The target is an immunity protein 35 domain-containing protein from Pseudonocardiaceae.

Target sequence: MNQQLTDDLRNVDFTTLVSRFVTDQAPRVFAVVVEYGEQTDAEIIGWGMELPCGAYMVTTDGRNQYVLTEPEHALRYVHSRTNTTPHLVWATPNPDK

Starting antibody Fv, numbered sequentially along each chain: VH: QVQLQQSGAELVKPGASVKISCKASGYTFTDYRMNWVKQRPGKGLEWIGQIWPRLDEANYNGKFKGKATLTADKSSSTAYMQFSSLTSEDSAVYFCARRDDFGSSAMAYWGQGTTLTVSS VL: DIQMTQTTSSLSASLGDRVSISCRASQDVSELLNWYQQKPDGTVKLLIHYADELQSGVPSRFSGSGFGTDYSLTITNLEQEDIATYFCQQFKKLPLTFGAGTKLEIK

Predicted starting complex, target first:
């Protein structure tokens, strides 16, 4: 019983191991969202991911990419009007570390 | 080319239910909110609510909550508005309208309108 | 709710004239305001968004202005095709609300 269980854990399929390894290290994904007025509408204008040394973001039209010191800096590259509000919205909540 | 084709006129009795459709073409249906607007003669335009087609979820003008139900069918690119417990006050022309491409909440594309007549 | 008031319910003007249609909000809408044209056949068209930005394909004789609570739509060099009802609409807060409309007639 204990030996068979131990052997089963050691013999996890290689593809499953790689998938778990990737999932364990998956970066957090965020969007840059523009809010129109006060909650009247919203639009995703960029997607990004948090990396150990910063963040990476691309606009939804694919035309611009940014290497950032931190995720919040993504808001600097949004062409928003004075009467719209940019937000950083996490698609994958930060798990308790 | 963006087009919104609404279902035809409806004549119904008080207390009935009706479902009006808005078939979208010329764009990716799930990428844009769809608004519904009521027009009674002499009463102007009233915003009923908006459906988020990707989610099949809506937010409503409080005046129409419980009266109107907004849904979307992604496979047919069609938005629906259903009314319950119809009264003569529900007699109006109803429009579906999609927001603008360029980051405003303006209703840039309108259906042709559907006339609903509630008559005893 | 933000009430939108168009005090003039109808206007009569001549071809070639200049007219202005007023719209007043019950509170500041911060230029989050659109203008629509509804033709007699019932078709609705967006003219202006963000108070003063002309929608693509709309003739330049249409213009919008205003800030805060007071807005106007100006039509110059009136043409026969301008016979319509004009509505303002705010998108500062939900629910979205419209003015009652101003019907333009040409004599």
């Amino acid at each position: 019983m204990n030996q068979q269980l131990t052997d089963d854990l050691r013999n996890v399929d290689f593809t499953t191991l790689v998938s778990r390894f990737v999932t364990d290290q998956a970066p957090r994904v965020f969007a840059v969202v523009v809010e129109y007025g006060e909650q009247t509408d919203a639009e995703i204008i960029g997607w990004g991911m948090e990396l150990p040394c910063g963040a990476y973001m691309v606009t939804t039209d694919g035309r611009n990419q940014y290497v950032l010191t931190e995720p919040e800096h993504a808001l600097r590259y949004v062409h928003s009007r004075t009467n719209t509000t940019p937000h950083l919205v996490w698609a994958t909540p930060n798990p308790d570390k | 080319q963006v087009q919104l084709q609404q279902s035809g006129a409806e004549l119904v009795k008080p207390g009935a239910s009706v479902k009006i459709s808005c078939k979208a073409s010329g764009y990716t249906f799930t990428d844009y909110r769809m608004n519904w607007v009521k027009q009674r003669p002499g009463k102007g335009l009233e915003w009923i609510g908006q459906i988020w087609p990707r989610l099949d979820e809506a937010n409503y003008n409080g005046k129409f909550k419980g009266k109107a139900t907004l849904t979307a069918d992604k496979s047919s690119s069609t938005a629906y508005m259903q009314f319950s417990s119809l009264t003569s006050e529900d007699s109006a022309v109803y429009f579906c309208a999609r927001r603008d491409d360029f980051g405003s909440s303006a209703m840039a594309y309108w259906g042709q309108g559907t006339t609903l007549t509630v008559s005893s | 709710d933000i009430q939108m008031t168009q005090t003039t319910s109808s206007l009569s003007a001549s071809l070639g004239d200049r007219v202005s249609i007023s719209c007043r909000a019950s509170q500041d809408v911060s230029e989050l305001l659109n203008w629509y044209q509804q033709k007699p056949d019932g078709t609705v068209k967006l003219l202006i968004h963000y108070a003063d930005e002309l929608q693509s394909g709309v003739p330049s004789r249409f213009s919008g202005s205003g800030f805060g609570t007071d807005y106007s739509l100006t039509i110059t060099n009136l043409e026969q095709e301008d016979i319509a009802t004009y509505f303002c609409q705010q998108f500062k807060k939900l629910p979205l609300t419209f003015g009652a409309g101003t019907k333009l007639e040409i004599k």

All structures and binding effects here are computed rather than measured, and may be mistaken.

Changing light-chain leucine 94 to aspartate is predicted to be severely damaging relative to the starting design, the initial reference. Leu94 rests against target Gln39 and Thr40, whereas the variant cannot be placed reliably. A likely cause is the exchange of a nonpolar contact for a negative charge near target Glu38 and Asp41.

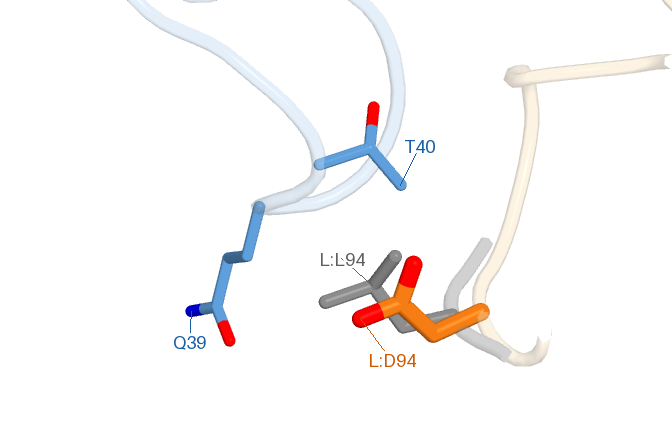
Light-chain leucine 94 to aspartate, with the old side chain gray, the new one orange, and target Gln39 and Thr40 blue. Each close-up shows one of several predicted models, with close polar atoms joined by dashes; the description keeps to bonds found in a majority of the models.

The next variant takes heavy-chain glycine 103 to tryptophan, with light-chain glutamate 53 to tyrosine, lysine 93 to methionine and leucine 94 to histidine. Predicted affinity is much lower. In the reference, Glu53 and Lys93 form salt bridges with target Arg81 and Glu38, respectively, and Gly103 grazes target Tyr36 and Glu43. No dependable pose emerges, so lost charges, added bulk and the missing leucine all remain suspects.

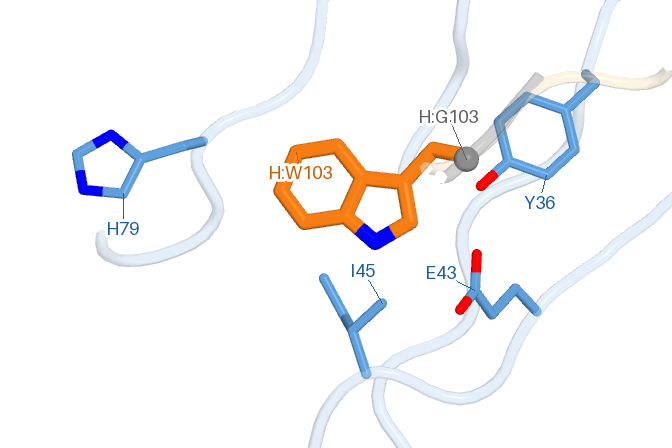
Heavy-chain glycine 103 to tryptophan, overlaid on the reference pose near target Tyr36, Glu43, Ile45 and His79.

On its own, heavy-chain arginine 33 to leucine is predicted to be strongly deleterious. Arg33 pairs with target Asp41 and hydrogen-bonds to the backbone of target Ala42. A leucine side chain can do neither, which probably explains why the modelled complex becomes uncertain.

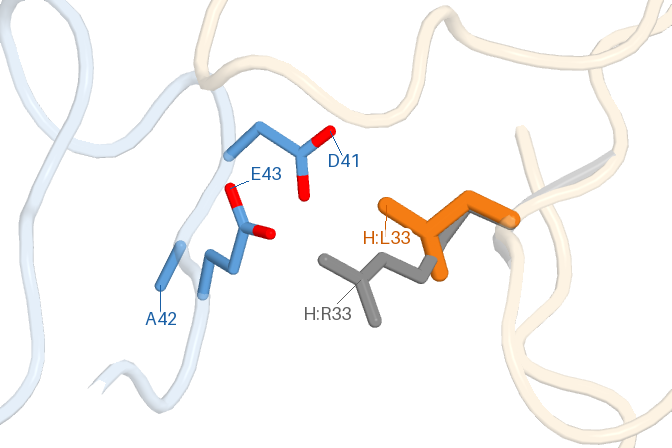
Heavy-chain arginine 33 to leucine, overlaid on the reference pose near target Asp41, Ala42 and Glu43.

With light-chain leucine 32 to alanine, aspartate 52 to serine, glutamate 53 to aspartate and phenylalanine 91 to tryptophan, the modelled interaction gets stronger. Trp91 keeps the backbone hydrogen bond to target Thr40 and adds packing against target Tyr36, Gly37 and Asn83. Ala32 still meets target Asn83, Asp53 still pairs with target Arg81, and position 52 makes no lasting contact either way. Light-chain Tyr50 gains a hydrogen bond to the target Thr82 backbone, while light-chain Lys92 gains one to Asn83 and loses its packing on target Glu38. The larger ring may fill the site better, though no substitution is isolated. This variant becomes the reference.

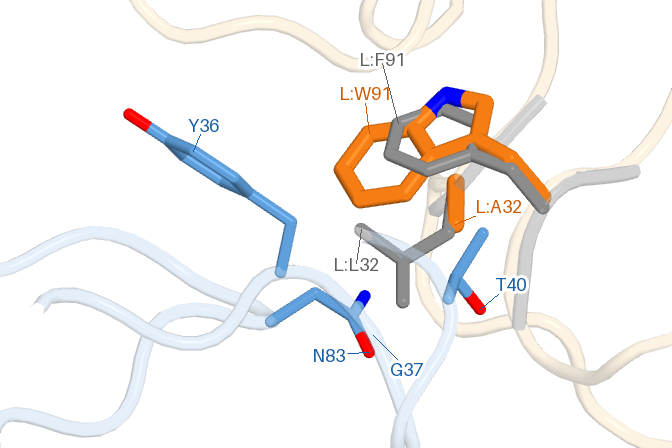
Light-chain phenylalanine 91 to tryptophan and leucine 32 to alanine, with target Tyr36, Gly37, Thr40 and Asn83.

Combining heavy-chain arginine 33 to histidine and glycine 103 to leucine with light-chain aspartate 53 to serine and leucine 96 to tryptophan sharply lowers predicted affinity. The variant has no trustworthy placement. It lacks the charged partners of target Asp41 and Arg81, and its larger side chains may crowd target Tyr36 and Thr40.

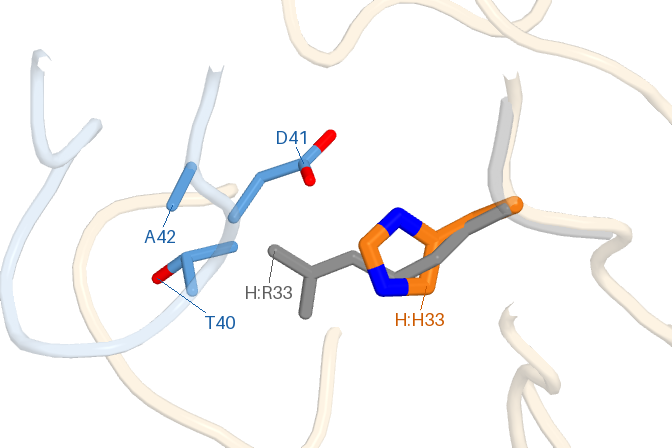
Heavy-chain arginine 33 to histidine, overlaid on the reference pose near target Thr40, Asp41 and Ala42.

Heavy-chain phenylalanine 102 to arginine is predicted to be beneficial. The phenylalanine has no consistent partner, but the arginine lies against target Glu43 and forms a salt bridge with target Asp61. A long, positive side chain appears to suit this acidic patch, and Arg102 joins the reference.

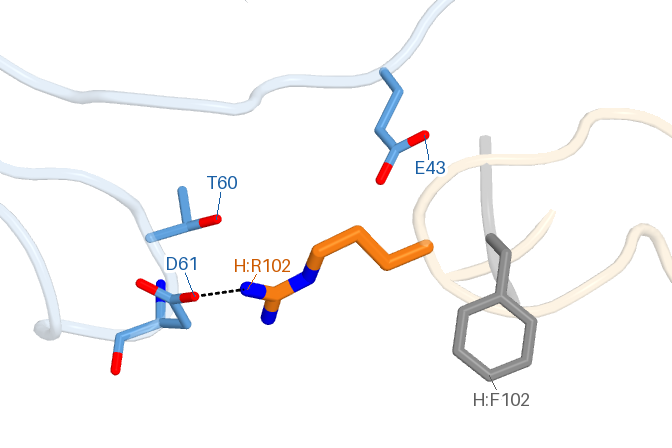
Heavy-chain phenylalanine 102 to arginine, with target Glu43, Thr60 and Asp61.

Heavy-chain arginine 33 to valine, together with light-chain alanine 32 to arginine, tyrosine 50 to proline and aspartate 53 to serine, makes the modelled interaction far weaker. Arg32 still packs against target Asn83, but Val33 and Ser53 give up the salt bridges to target Asp41 and Arg81. Pro50 loses the tyrosine's contacts with target Arg81 and Thr82. A new hydrogen bond from heavy-chain Gln50 to the target Thr40 backbone apparently cannot compensate.

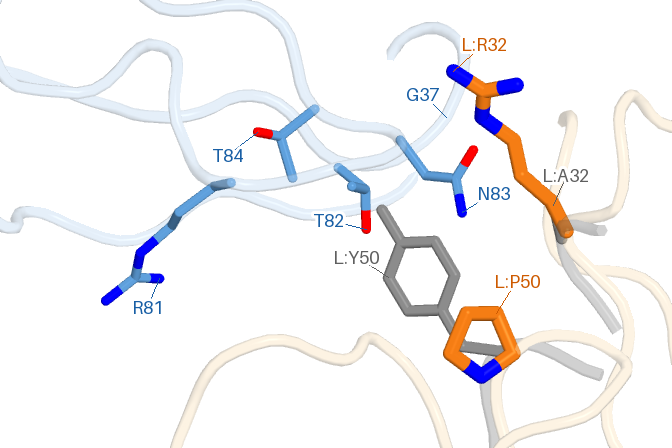
Light-chain alanine 32 to arginine and tyrosine 50 to proline, with target Arg81, Thr82 and Asn83.

For heavy-chain arginine 99 to leucine, predicted affinity is much lower. From CDR-H3, Arg99 bridges target Asp41 and Glu43 and hydrogen-bonds to the target Ala42 backbone. Leucine only brushes Asp41, and heavy-chain Gly103 and Ser105 also lose contacts, suggesting that the arginine helps seat the loop.

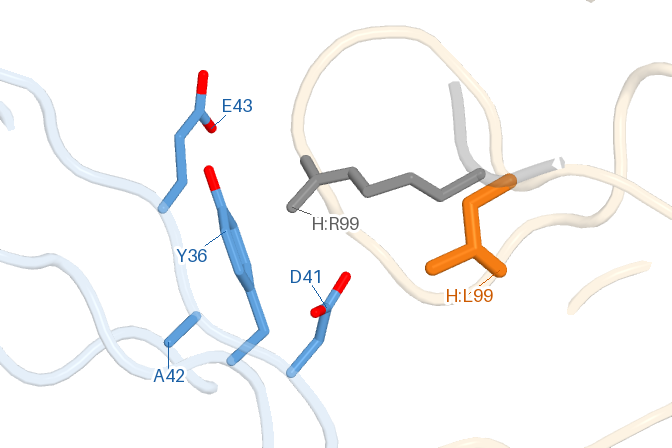
Heavy-chain arginine 99 to leucine, with target Tyr36, Asp41, Ala42 and Glu43.

Pairing heavy-chain serine 105 to proline with light-chain serine 30 to glycine is predicted to be advantageous. Pro105 lies against target Tyr36 and Asp41, as serine does. The Gly30 backbone bonds to target Thr82 as well as Asn83. Light-chain Lys92 adds contacts with target Glu38, Thr40 and Asn83, while light-chain Leu96 loses its packing on Thr40. Proline may stiffen one loop while glycine lets another adjust, but their contributions cannot be separated. Both enter the reference.

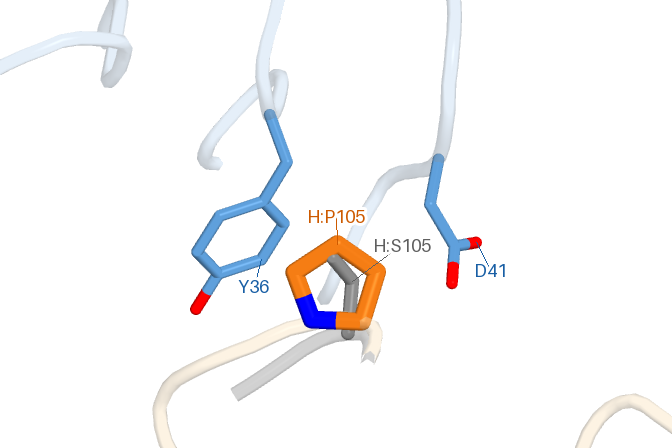
Heavy-chain serine 105 to proline, with target Tyr36 and Asp41.

After light-chain tyrosine 50 to glutamine and tryptophan 91 to tyrosine, the modelled interaction gets weaker. Gln50 hydrogen-bonds to target Arg81 but drops the bond to target Thr82. Tyr91 retains target Tyr36 and Thr40 but no longer covers Gly37 or Asn83. Either loss could be responsible.

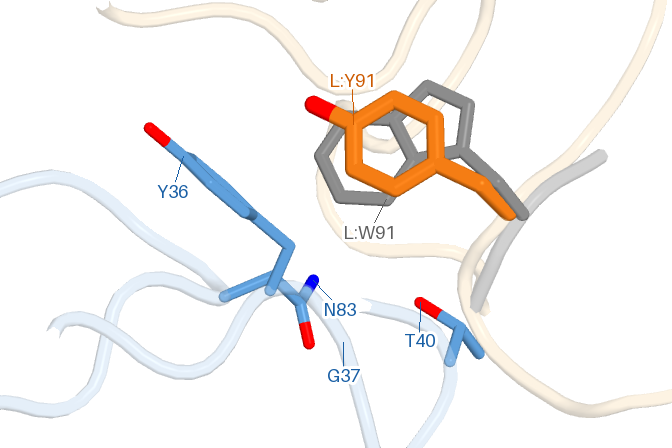
Light-chain tryptophan 91 to tyrosine, with target Tyr36, Gly37, Thr40 and Asn83.

Light-chain valine 29 to isoleucine is predicted to be neutral. Both residues bond to target Asn83 through their backbone, so a slightly larger side chain plausibly matters little. The reference keeps valine.

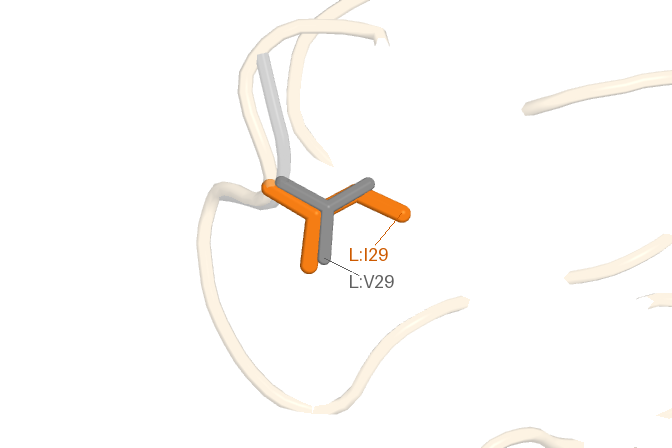
Light-chain valine 29 to isoleucine, with no target residue near enough to draw.

When light-chain valine 29 to isoleucine accompanies light-chain glutamate 31 to aspartate, predicted affinity is essentially unchanged. Glu31 only skims the target, while Asp31 forms a salt bridge with target Arg81 and a hydrogen bond to target Asn83. However, light-chain Gly30 and Tyr50 each lose a hydrogen bond, which may cancel the gain. Neither substitution is kept.

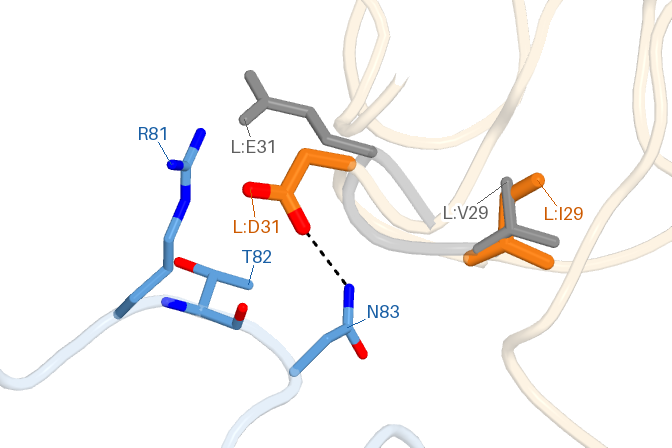
Light-chain glutamate 31 to aspartate and valine 29 to isoleucine, with target Arg81, Thr82 and Asn83.

Heavy-chain serine 104 to glycine, plus light-chain glycine 30 to arginine, tyrosine 50 to leucine and lysine 93 to valine, is predicted to be highly damaging. Arg30 gains a salt bridge with target Glu38 as position 93 loses one. Leu50 scarcely reaches target Arg81 and Thr82, light-chain Lys92 releases target Asn83, and position 104 stays marginal. The loosened hold on target residues 81 to 83 is a plausible cause.

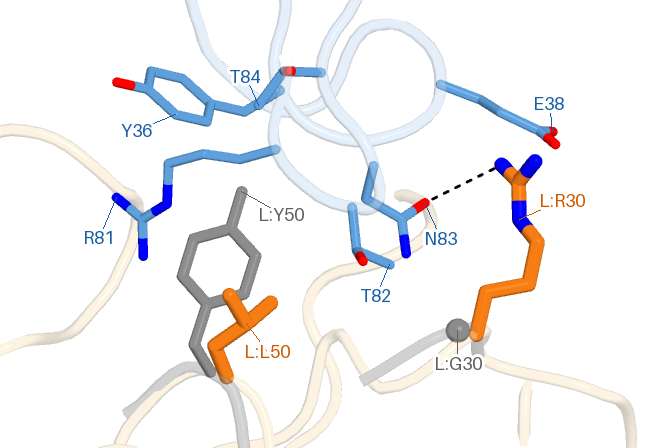
Light-chain tyrosine 50 to leucine and glycine 30 to arginine, with target Glu38, Arg81, Thr82 and Asn83.

Another variant joins heavy-chain proline 105 to arginine with light-chain lysine 92 to arginine, lysine 93 to alanine and leucine 96 to aspartate. Its modelled interaction is far weaker. Without a credible pose the cause is unclear, but it alters residues that pack against target Tyr36, Asp41 and Asn83, removes the charge paired with target Glu38, and adds an acid near target Thr40.

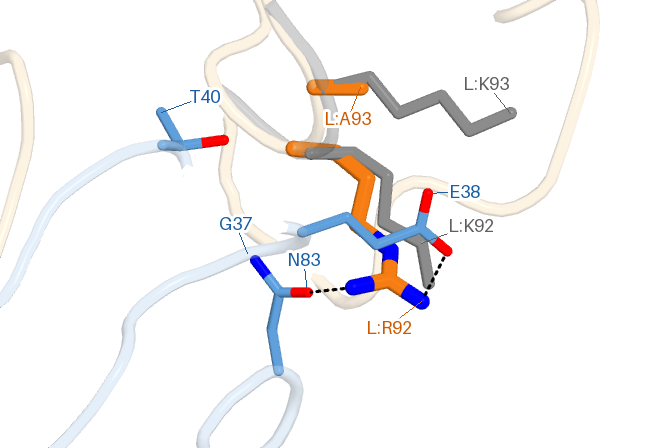
Light-chain lysine 92 to arginine and lysine 93 to alanine, with target Gly37, Glu38, Thr40 and Asn83.

Heavy-chain arginine 54 to serine with light-chain glutamate 31 to aspartate is predicted to be tolerated, with no clear gain. Neither residue at position 54 engages the target steadily. Asp31 again reaches target Arg81 and Asn83, and the same light-chain Gly30 and Tyr50 bonds disappear, again suggesting an even trade. The reference stands.

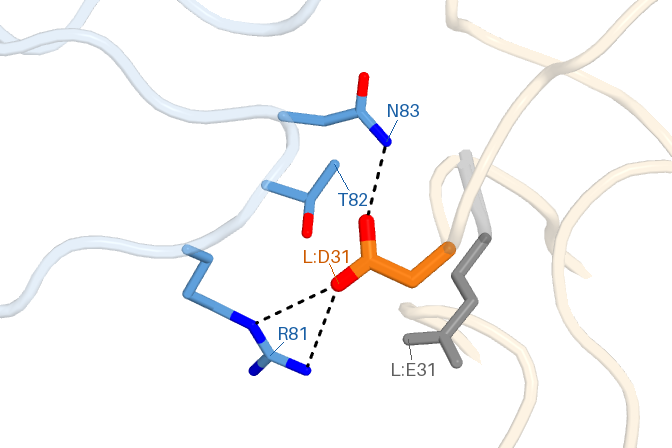
Light-chain glutamate 31 to aspartate, with target Arg81, Thr82 and Asn83.

With heavy-chain aspartate 101 to histidine and serine 104 to leucine, and light-chain valine 29 to proline and aspartate 53 to asparagine, predicted affinity is lower. Leu104 gains packing against target Tyr36, His101 stays peripheral, and Pro29 keeps the backbone bond to target Asn83. Uncharged Asn53 forfeits the salt bridge with target Arg81, the most evident loss, although it is not tested alone.

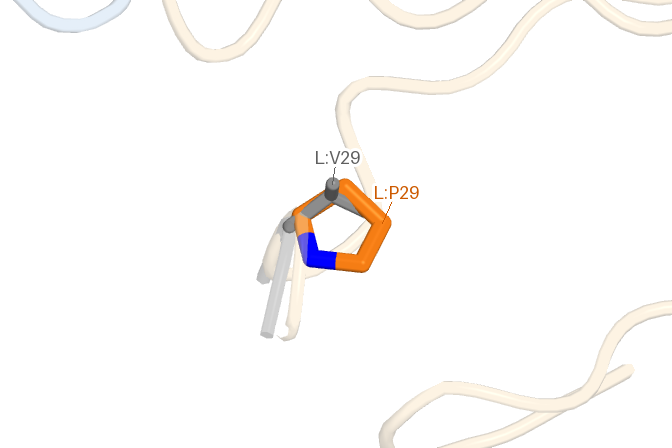
Light-chain valine 29 to proline, with no target residue near enough to draw.

The best design carries heavy-chain Arg102 and Pro105 with light-chain Gly30, Ala32, Ser52, Asp53 and Trp91. Its predicted affinity is much higher than the starting design's, and its interface is modelled with moderate confidence.

Final sequence: VH: QVQLQQSGAELVKPGASVKISCKASGYTFTDYRMNWVKQRPGKGLEWIGQIWPRLDEANYNGKFKGKATLTADKSSSTAYMQFSSLTSEDSAVYFCARRDDRGSPAMAYWGQGTTLTVSS VL: DIQMTQTTSSLSASLGDRVSISCRASQDVGEALNWYQQKPDGTVKLLIHYASDLQSGVPSRFSGSGFGTDYSLTITNLEQEDIATYFCQQWKKLPLTFGAGTKLEIK

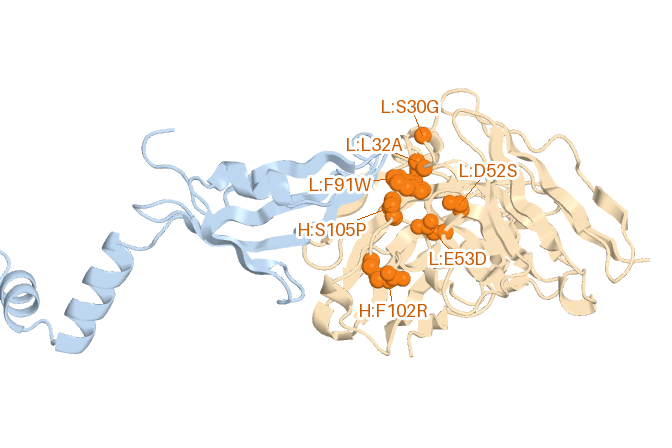
The final complex, with the target pale blue, the binder pale orange and side chains that differ from the start as orange spheres.

The predictions favor positive charge facing target Asp41, Glu43 and Asp61, supplied by arginines at heavy-chain 33, 99 and 102, each supported by a single substitution. On the light chain, they favor leucine over aspartate at 94, beside target Thr40. Evidence from combined substitutions also points to light-chain tryptophan at 91 against target Tyr36, Gly37 and Asn83, lysines at 92 and 93 along target Glu38, and tyrosine at 50 with an acid at 53 around target Arg81. Small residues at light-chain 30 and 32 and proline at heavy-chain 105 have similarly shared support. The predictions disfavor removing the established salt bridges or placing acids near target Thr40, and they show no benefit from the new contacts of light-chain Asp31, which come with losses nearby.